Target, YCII-related domain-containing protein from a Chloroflexota bacterium: MAKYMFLQYVDESKAPRPGTPELQQQIDAFARYLEEVQAAGVFLNGDPCQPSASGFSVTAHDGQAKTTNGPMHPQSPWLNGYFVLDCKDREEAGRWAAKNPAAKGGTVEVHPILSLM

Starting nanobody, numbered sequentially along its chain: EVQLVESGGGLVQPGGSLRLSCAASGFNFRYYAMSWVRQAPGKGLEWIGRINFKGDTDYNPSLKSLVTISRDNSKNTLYLQMNSLRAEDTATYYCARGPPFLFGPPPDIRYMDYWGQGTTVTVSS

In silico complex, binder last:
Amino acid sequence: MAKYMFLQYVDESKAPRPGTPELQQQIDAFARYLEEVQAAGVFLNGDPCQPSASGFSVTAHDGQAKTTNGPMHPQSPWLNGYFVLDCKDREEAGRWAAKNPAAKGGTVEVHPILSLM
Amino acid sequence: EVQLVESGGGLVQPGGSLRLSCAASGFNFRYYAMSWVRQAPGKGLEWIGRINFKGDTDYNPSLKSLVTISRDNSKNTLYLQMNSLRAEDTATYYCARGPPFLFGPPPDIRYMDYWGQGTTVTVSS
């Protein structure tokens, strides 16, 4: 068993509009995904992010900090949340990433987390 | 069908406290973020706060000291505790369903897909 960090990248410009069937379908898909990872006992933690425009990056060089507002990459897709699953191996982690609705119109980036010590 | 029914509104004196409830049905309540929103007479909607599926809360900074949001997933019920009420807190209070945990961005009333009918709170001496 190992921990894997999953980063959800989505195209905010293609988000379904409020009050549409497309939004409801996407909401239901995320609710089903959450039910599945919890029922499988693999879910450890996660949180959604605020819109990508509220993010910022800091690079410190020779004692000076430079802040760049907005997402680090200027093009969609942008990070909108993360979660951590306790998976048997990379193949299981990949199966969970593929099931995440964000993988359909965006990308789920998966990183194995270094184990204890 | 998704239904949200607010209750617990009424007349309260300035400085008083009130607890509102929102009974949810027709969906798996525990996996959704839930919000409270209010509308004072003749004003626009004002977001009060939200609670996610894990019980973490996020509040409108101007209201944070006056309100506490909680949920009881076993009863499919969302709560709003309000303290130290003022005349300016007179409003219709709505509960609204937000997106499920991994869907996306934080409180934007445009992503609240189902709303209750509201319960009216009047703060008056």
């Amino acid at each position: 068993m190992a921990k894997y960090m999953f980063l959800q990248y989505v195209d905010e410009s293609k988000a379904p509009r409020p009050g549409t069937p497309e939004l409801q379908q996407q909401i239901d898909a995320f609710a089903r995904y959450l039910e599945e990872v919890q029922a499988a006992g693999v879910f450890l933690n996660g949180d959604p992010c605020q819109p990508s425009a509220s993010g910022f990056s800091v690079t410190a060089h020779d004692g000076q900090a430079k802040t760049t507002n907005g997402p680090m990459h200027p093009q969609s897709p942008w990070l909108n949340g993360y979660f951590v699953l306790d998976c048997k191996d990379r193949e299981e982690a990949g199966r969970w990433a593929a099931k995440n609705p964000a993988a359909k119109g965006g990308t789920v980036e998966v990183h194995p987390i270094l184990s204890l010590m | 069908e998704v239904q949200l029914v607010e209750s617990g509104g009424g007349l309260v004196q300035p400085g008083g406290s009130l607890r509102l409830s929102c009974a949810a049905s027709g969906f798996n309540f525990r996996y959704y973020a839930m919000s409270w929103v209010r509308q004072a007479p003749g004003k626009g909607l004002e977001w009060i706060g939200r609670i996610n599926f894990k019980g973490d809360t996020d509040y409108n900074p101007s209201l944070k000291s006056l309100v506490t949001i909680s949920r009881d997933n076993s009863k499919n019920t969302l709560y709003l505790q309000m303290n130290s009420l003022r005349a300016e807190d007179t409003a219709t209070y709505y509960c609204a369903r937000g997106p499920p945990f991994l869907f996306g961005p934080p409180p934007d009333i445009r992503y609240m897909d189902y709303w209750g009918q509201g319960t009216t709170v009047t703060v008056s001496s």

All structures and outcomes here were computed, and none was measured in an experiment.

## Design 1: F53M and P106T

In the starting nanobody, the first reference, Phe53 in CDR2 lay against target Phe43, and Pro106 in CDR3 against target Pro51. Replacing both gave a poorer predicted binder. It could not be placed reliably on the target. Either ring may have supplied a useful shape, but their effects could not be separated.

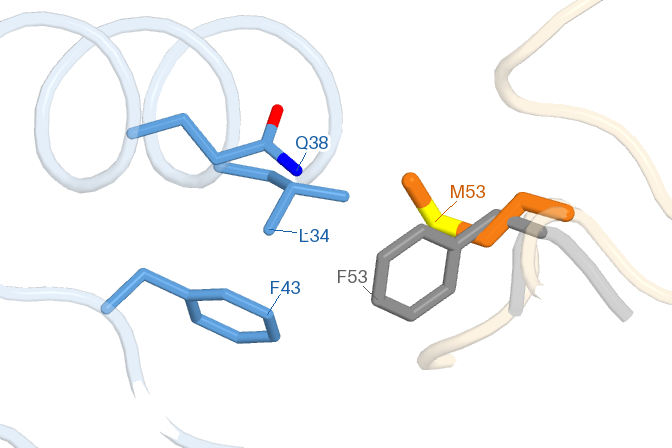
F53M near target Leu34, Gln38 and Phe43, with the old side chain gray, the new one orange and target residues blue. Each close-up shows one of several predicted models, with close polar atoms joined by dashes; the text counts only contacts that most of the models share.

## Design 2: N28Y and F53Q

These replacements changed CDR1 Asn28, which hydrogen-bonded to Glu35 on a target helix, and binder Phe53, the partner of target Phe43. Computed binding went down, and the binding arrangement was uncertain. Polar glutamine probably suited the aromatic neighbor less well, though losing the asparagine's hydrogen bond could also have been responsible.

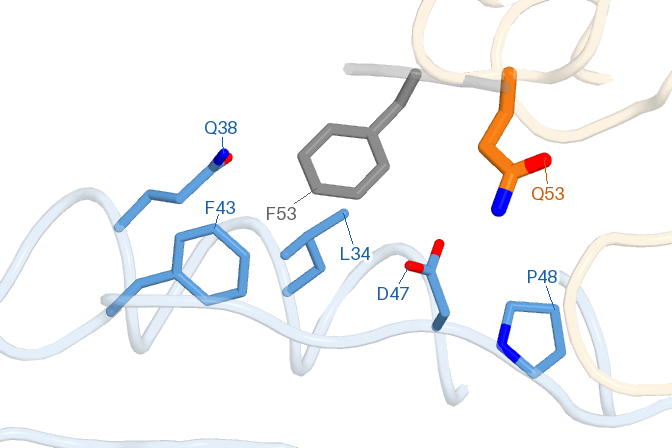
F53Q among target Leu34, Gln38, Phe43, Asp47 and Pro48.

## Design 3: L102G

Leu102 in CDR3 nestled against target Gln8, Phe30, Tyr33 and Phe83, and its backbone hydrogen-bonded to Gln8. The glycine design came out behind in the prediction, without a dependable pose. In this otherwise unchanged loop, nothing may have made up for the lost hydrophobic side chain.

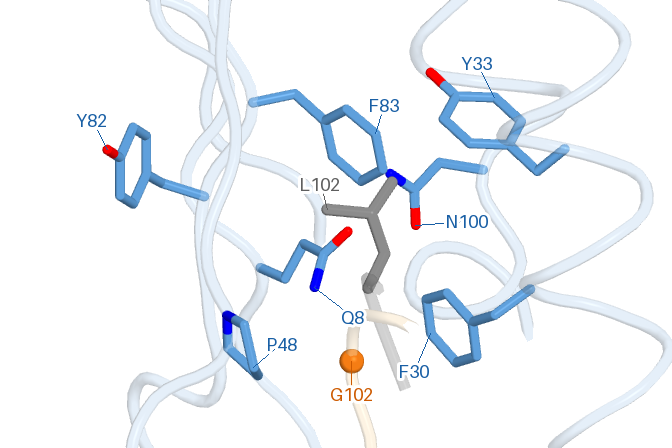
L102G with target residues including Gln8, Phe30, Tyr33 and Phe83.

## Design 4: R97M

Arg97, at the base of CDR3, only grazed target Gln24. With methionine there, the nanobody was a poorer predicted binder, and the starting sequence remained the reference. No trustworthy pose emerged, and so faint a contact did not explain the loss.

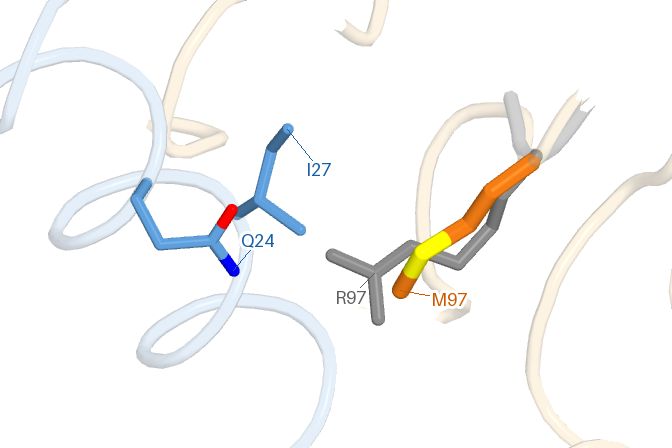
R97M laid onto the reference pose, beside target Gln24 and Ile27.

## Design 5: P105Y

Pro105 in CDR3 had no consistent contact with the target. Replacing it with tyrosine sent computed binding up, and this design became the reference. The tyrosine found no steady partner either, so direct contacts did not explain the gain. Removing proline's backbone restriction may have let the loop settle differently.

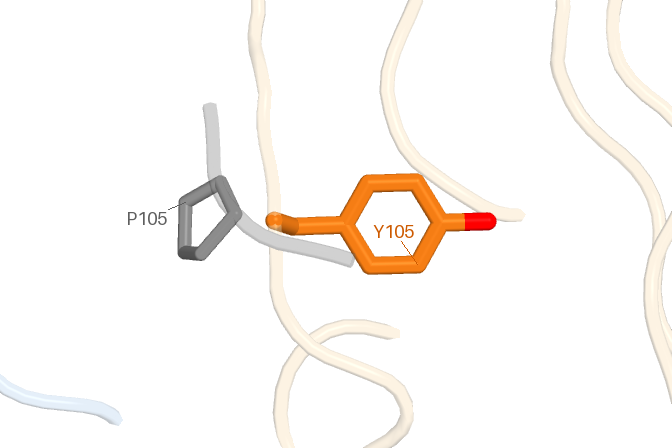
P105Y with the old binder laid onto the new pose and no target residue close enough to draw.

## Design 6: P99F and L102I

In the new reference's CDR3, Pro99 rested on target Ile27, and Leu102 on target Phe30 and Phe83. The double replacement came out behind in the prediction and was dropped. Its placement was uncertain. Either phenylalanine's bulk or isoleucine's branching near the backbone might have disturbed the loop's fit.

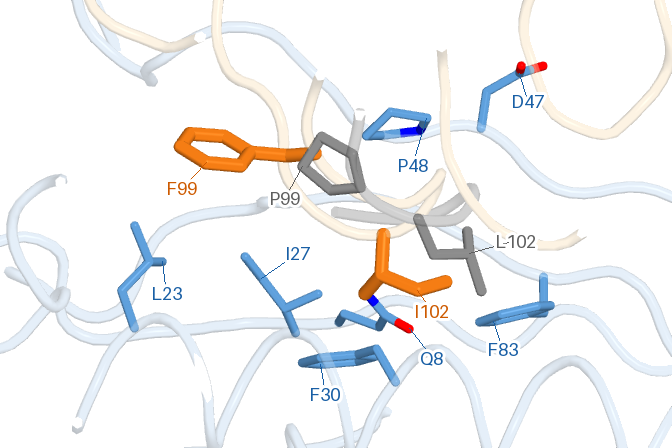
P99F and L102I with target residues including Ile27, Phe30 and Phe83.

## Design 7: Y31F and Y32N

In CDR1, Tyr31 lay against target Leu34 and Gln38 and hydrogen-bonded to the latter, while Tyr32 brushed target Ala31. This design was a far poorer predicted binder, with no reliable pose. Phenylalanine lacked the first tyrosine's hydroxyl and asparagine lacked the second's ring, and either loss could have loosened CDR1 from the helix.

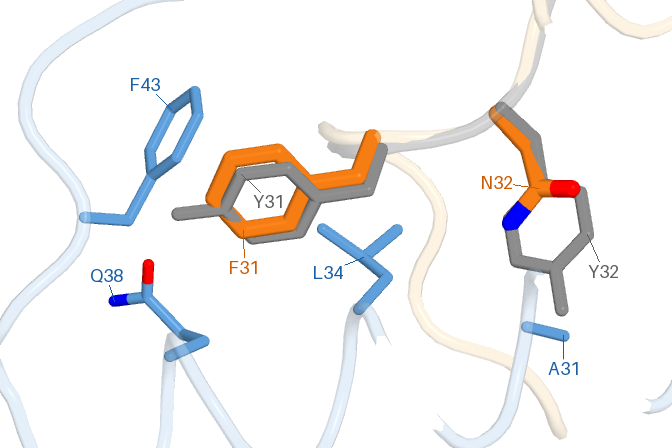
Y31F and Y32N laid onto the reference pose, near target Ala31, Leu34, Gln38 and Phe43.

## Design 8: Y32A and D108L

Both original residues made only glancing contacts, CDR1 Tyr32 with target Ala31 and CDR3 Asp108 with target Pro18. Computed binding went down. The new pose was unreliable, and the old contacts explained little. A second setback involving binder Tyr32 hinted that it mattered, but it was never replaced alone.

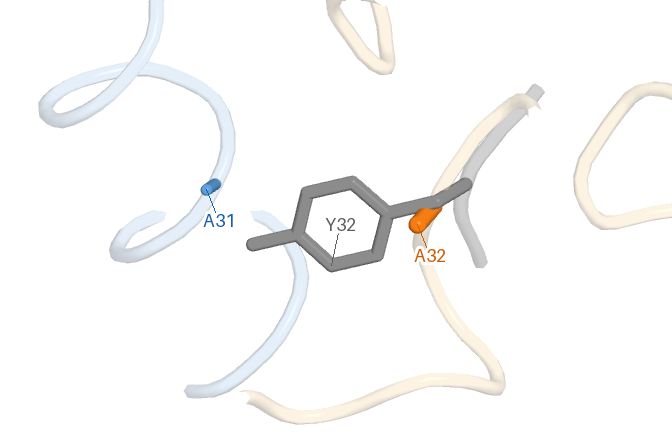
Y32A beside target Ala31.

## Design 9: L102Y

Tyrosine replaced CDR3 Leu102, which sat against target Phe30 and Phe83. The prediction put this design behind the reference and gave it no clear placement. A larger side chain with a polar tip may have fitted badly beside those target rings.

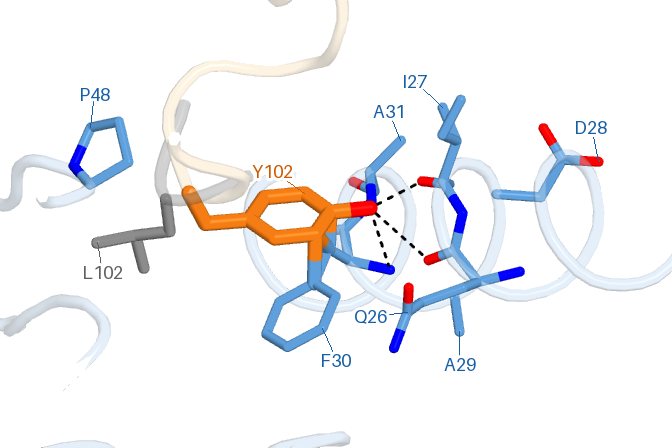
L102Y with target residues including Ile27, Phe30, Ala31 and Pro48.

## Design 10: K54H and P100F

Lys54 in CDR2 formed a salt bridge with Asp47 on a target strand, and Pro100 in CDR3 touched target Phe30 and Ala31. Computed binding went down sharply, leaving design 5 as the reference. The new contacts could not be read with confidence. Histidine, shorter and mostly neutral, probably gave up the salt bridge, while phenylalanine may have crowded the helix.

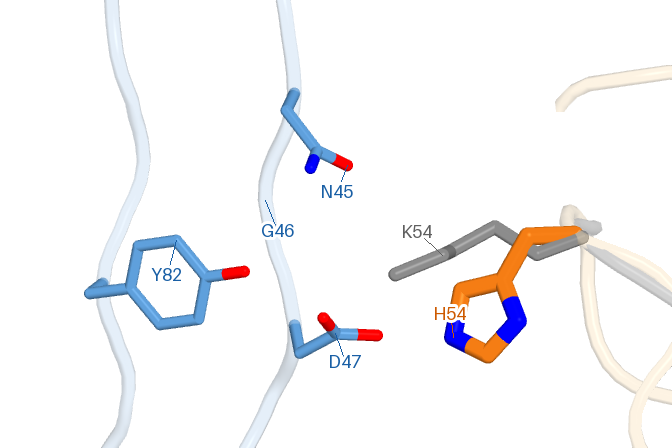
K54H laid onto the reference pose, near target Asn45, Gly46, Asp47 and Tyr82.

## Design 11: D56T, L102G and F103P

Asp56 in CDR2 sat near the like charge of target Asp47. In CDR3, Leu102 touched target Phe30 and Phe83, and Phe103 lay along target Leu23, Gln26, Ile27 and Phe30. The triple replacement came out ahead in the prediction and became the reference.

Binder Thr56 and Pro103 had no lasting contacts, and Gly102 only skimmed target Pro48. Elsewhere, binder Phe101 gained target Phe30 and binder Asp113 gained target Ile27, while binder Tyr31 lost its packing against target Gln38. Relief of charge repulsion and a rearranged loop may both have helped. L102G had fallen behind alone, so its effect either depended on the surrounding sequence or was outweighed here.

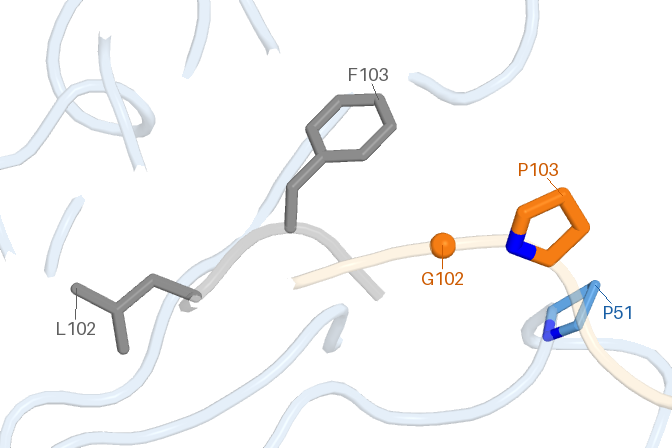
L102G and F103P near target Pro51, with the old binder laid onto the new pose.

## Design 12: P100G and F101W

In CDR3, Pro100 met target Phe30, Ala31 and Leu34, while Phe101 sat among target Phe30, Asp47, Pro48 and Phe83. Together the replacements made a better predicted binder, and both were carried forward.

Binder Gly100 made no stable contact, but Trp101 kept the phenylalanine's partners and added target Gly46. Binder Tyr105 also reached target Gln50. Glycine may have helped the loop seat its ring between helix and strands. The larger ring's own contribution was not isolated.

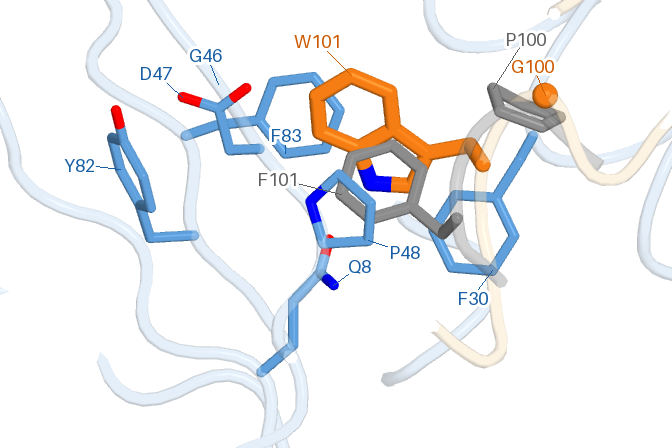
P100G and F101W with target residues including Phe30, Gly46, Asp47, Pro48 and Phe83.

## Design 13: G104L

Gly104 in CDR3 had no regular partner on the target. With leucine in its place, computed binding went down. The leucine reached target Glu12 and Ala15, and binder Tyr105 shifted from target Gln50 to Leu23. The added contacts may have come at the price of a loop shape that glycine allowed.

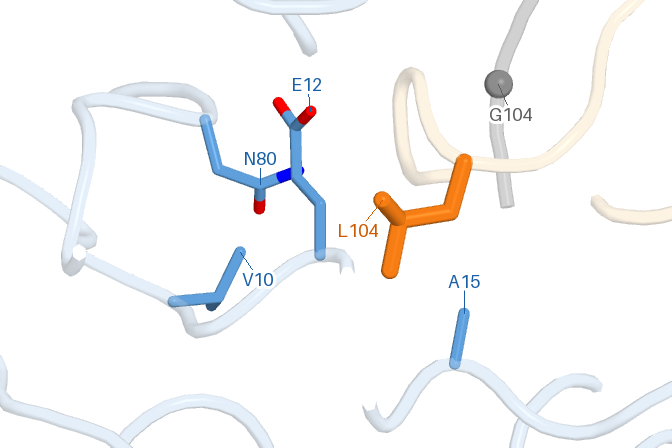
G104L near target Val10, Glu12, Ala15 and Asn80, with the old binder laid onto the new pose.

## Design 14: Y111M and D113Q

Late in CDR3, Tyr111 leaned on target Pro18 and Leu23, and Asp113 lightly touched target Gln24 and Ile27. The result was a poorer predicted binder.

Methionine kept the tyrosine's partners, and binder Gln113 and Arg97 both hydrogen-bonded to target Gln24. Binder Asp108 gained target Pro18, and binder Arg110 made a backbone hydrogen bond with target Gly19. However, binder Trp101 lost target Gly46 and Phe83, and binder Pro99 lost target Ile27. The new hydrogen bonds apparently did not repay the loss of central packing.

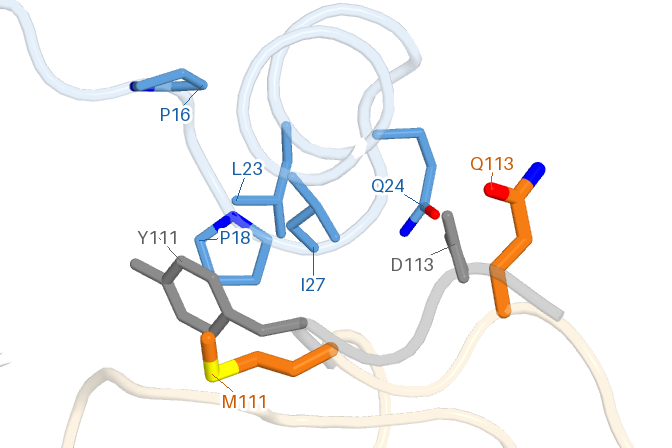
Y111M and D113Q near target Pro16, Pro18, Leu23, Gln24 and Ile27.

## Design 15: Y31A

Tyr31 in CDR1 spanned Ala31, Leu34 and Glu35 on the target helix. The alanine design came out behind in the prediction. Its short side chain reached only target Ala31, suggesting that the ring's coverage of the helix mattered. Among other shifts, binder Asn28 gained packing against target Glu35, while binder Tyr114 lost a hydrogen bond to target Gln24.

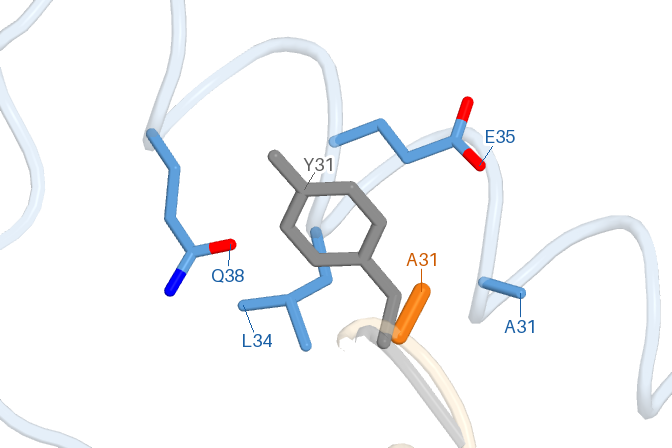
Y31A beside target Ala31, Leu34, Glu35 and Gln38.

## Design 16: W101F and Y105D

In CDR3, Trp101 contacted target Phe30, Gly46, Asp47, Pro48 and Phe83, and Tyr105 touched target Gln50. Computed binding was essentially unchanged, so design 12 stayed the reference. Phenylalanine held all the tryptophan's partners and added target Leu34, while aspartate made no persistent contact. Either ring therefore seemed adequate at binder position 101, and the Gln50 contact dispensable, unless opposing effects cancelled.

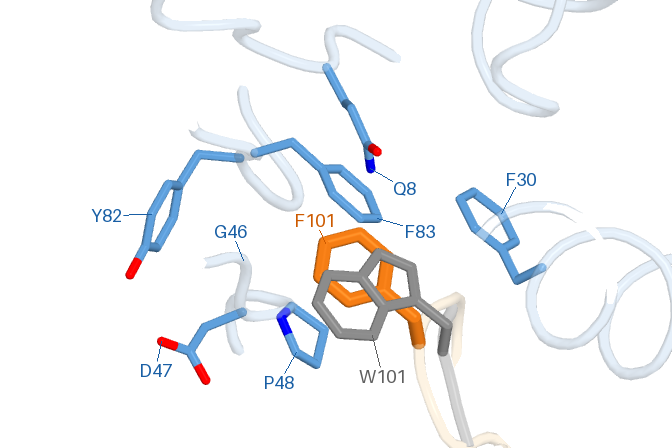
W101F with target residues including Phe30, Gly46, Asp47, Pro48 and Phe83.

## Design 17: P103F and P107G

Of these CDR3 prolines, Pro103 just reached target Gln26, and Pro107 had no steady contact. Replacing both produced a better predicted binder, which became the reference.

The restored Phe103 lay against target Ala15, Pro16, Leu23, Gln26 and Ile27, and the backbone of binder Gly102 hydrogen-bonded to target Asn80. Binder Pro106 and Asp113 gained target Gln50 and Gln24 respectively, while binder Pro99 lost target Ile27. The ring probably covered a largely hydrophobic patch between loop and helix, though added flexibility at binder position 107 may have shared the credit.

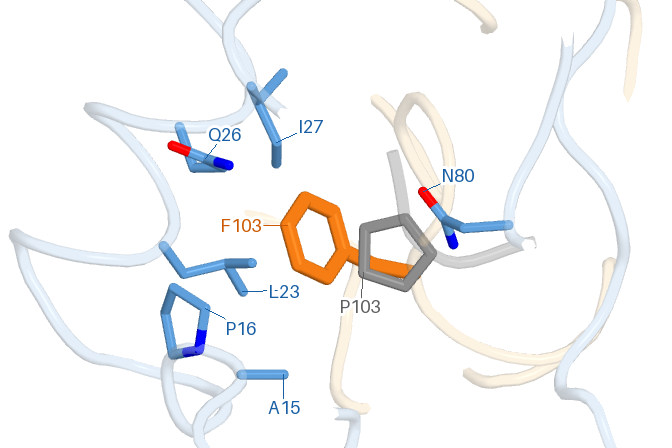
P103F among target Ala15, Pro16, Leu23, Gln26, Ile27 and Asn80.

## What the predictions favored

Design 17 was the best overall and a far better predicted binder than the start, with a confidently modelled interface. It carried D56T, P100G, F101W, L102G, P105Y and P107G.

Final sequence: EVQLVESGGGLVQPGGSLRLSCAASGFNFRYYAMSWVRQAPGKGLEWIGRINFKGTTDYNPSLKSLVTISRDNSKNTLYLQMNSLRAEDTATYYCARGPGWGFGYPGDIRYMDYWGQGTTVTVSS

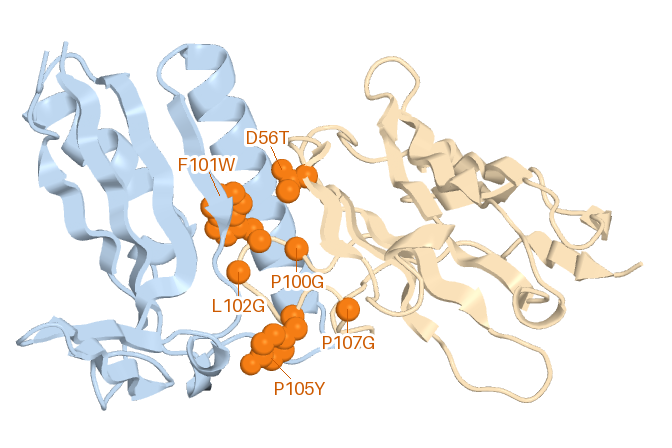
The final complex, with the target pale blue, the binder pale orange and side chains that differ from the start as orange spheres.

The predictions favored aromatic side chains on the target's hydrophobic patches. In CDR3, that meant tryptophan or phenylalanine at 101 against target Phe30, Pro48 and Phe83, phenylalanine at 103 against target Leu23 and Ile27, and tyrosine at 111 by target Pro18. Binder Tyr31 and Tyr32 covered the helix around target Ala31, and binder Phe53 met target Leu34 and Phe43. Of these, only Tyr31 was tested alone.

Around that core, the favored designs complemented the target's acidic residues. In the final model, binder Lys54 paired with target Asp47, with neutral threonine at binder position 56. Binder Arg97 paired with target Asp28, and binder Asn28 hydrogen-bonded to target Glu35.

The predictions also favored replacing binder Pro105 and placing glycines around the CDR3 rings, although those at 100, 102 and 107 came out ahead only alongside other replacements. They argued against trimming binder Tyr31, replacing Arg97 with methionine, putting tyrosine at 102 or leucine at 104, and trading the packing around position 101 for hydrogen bonds elsewhere.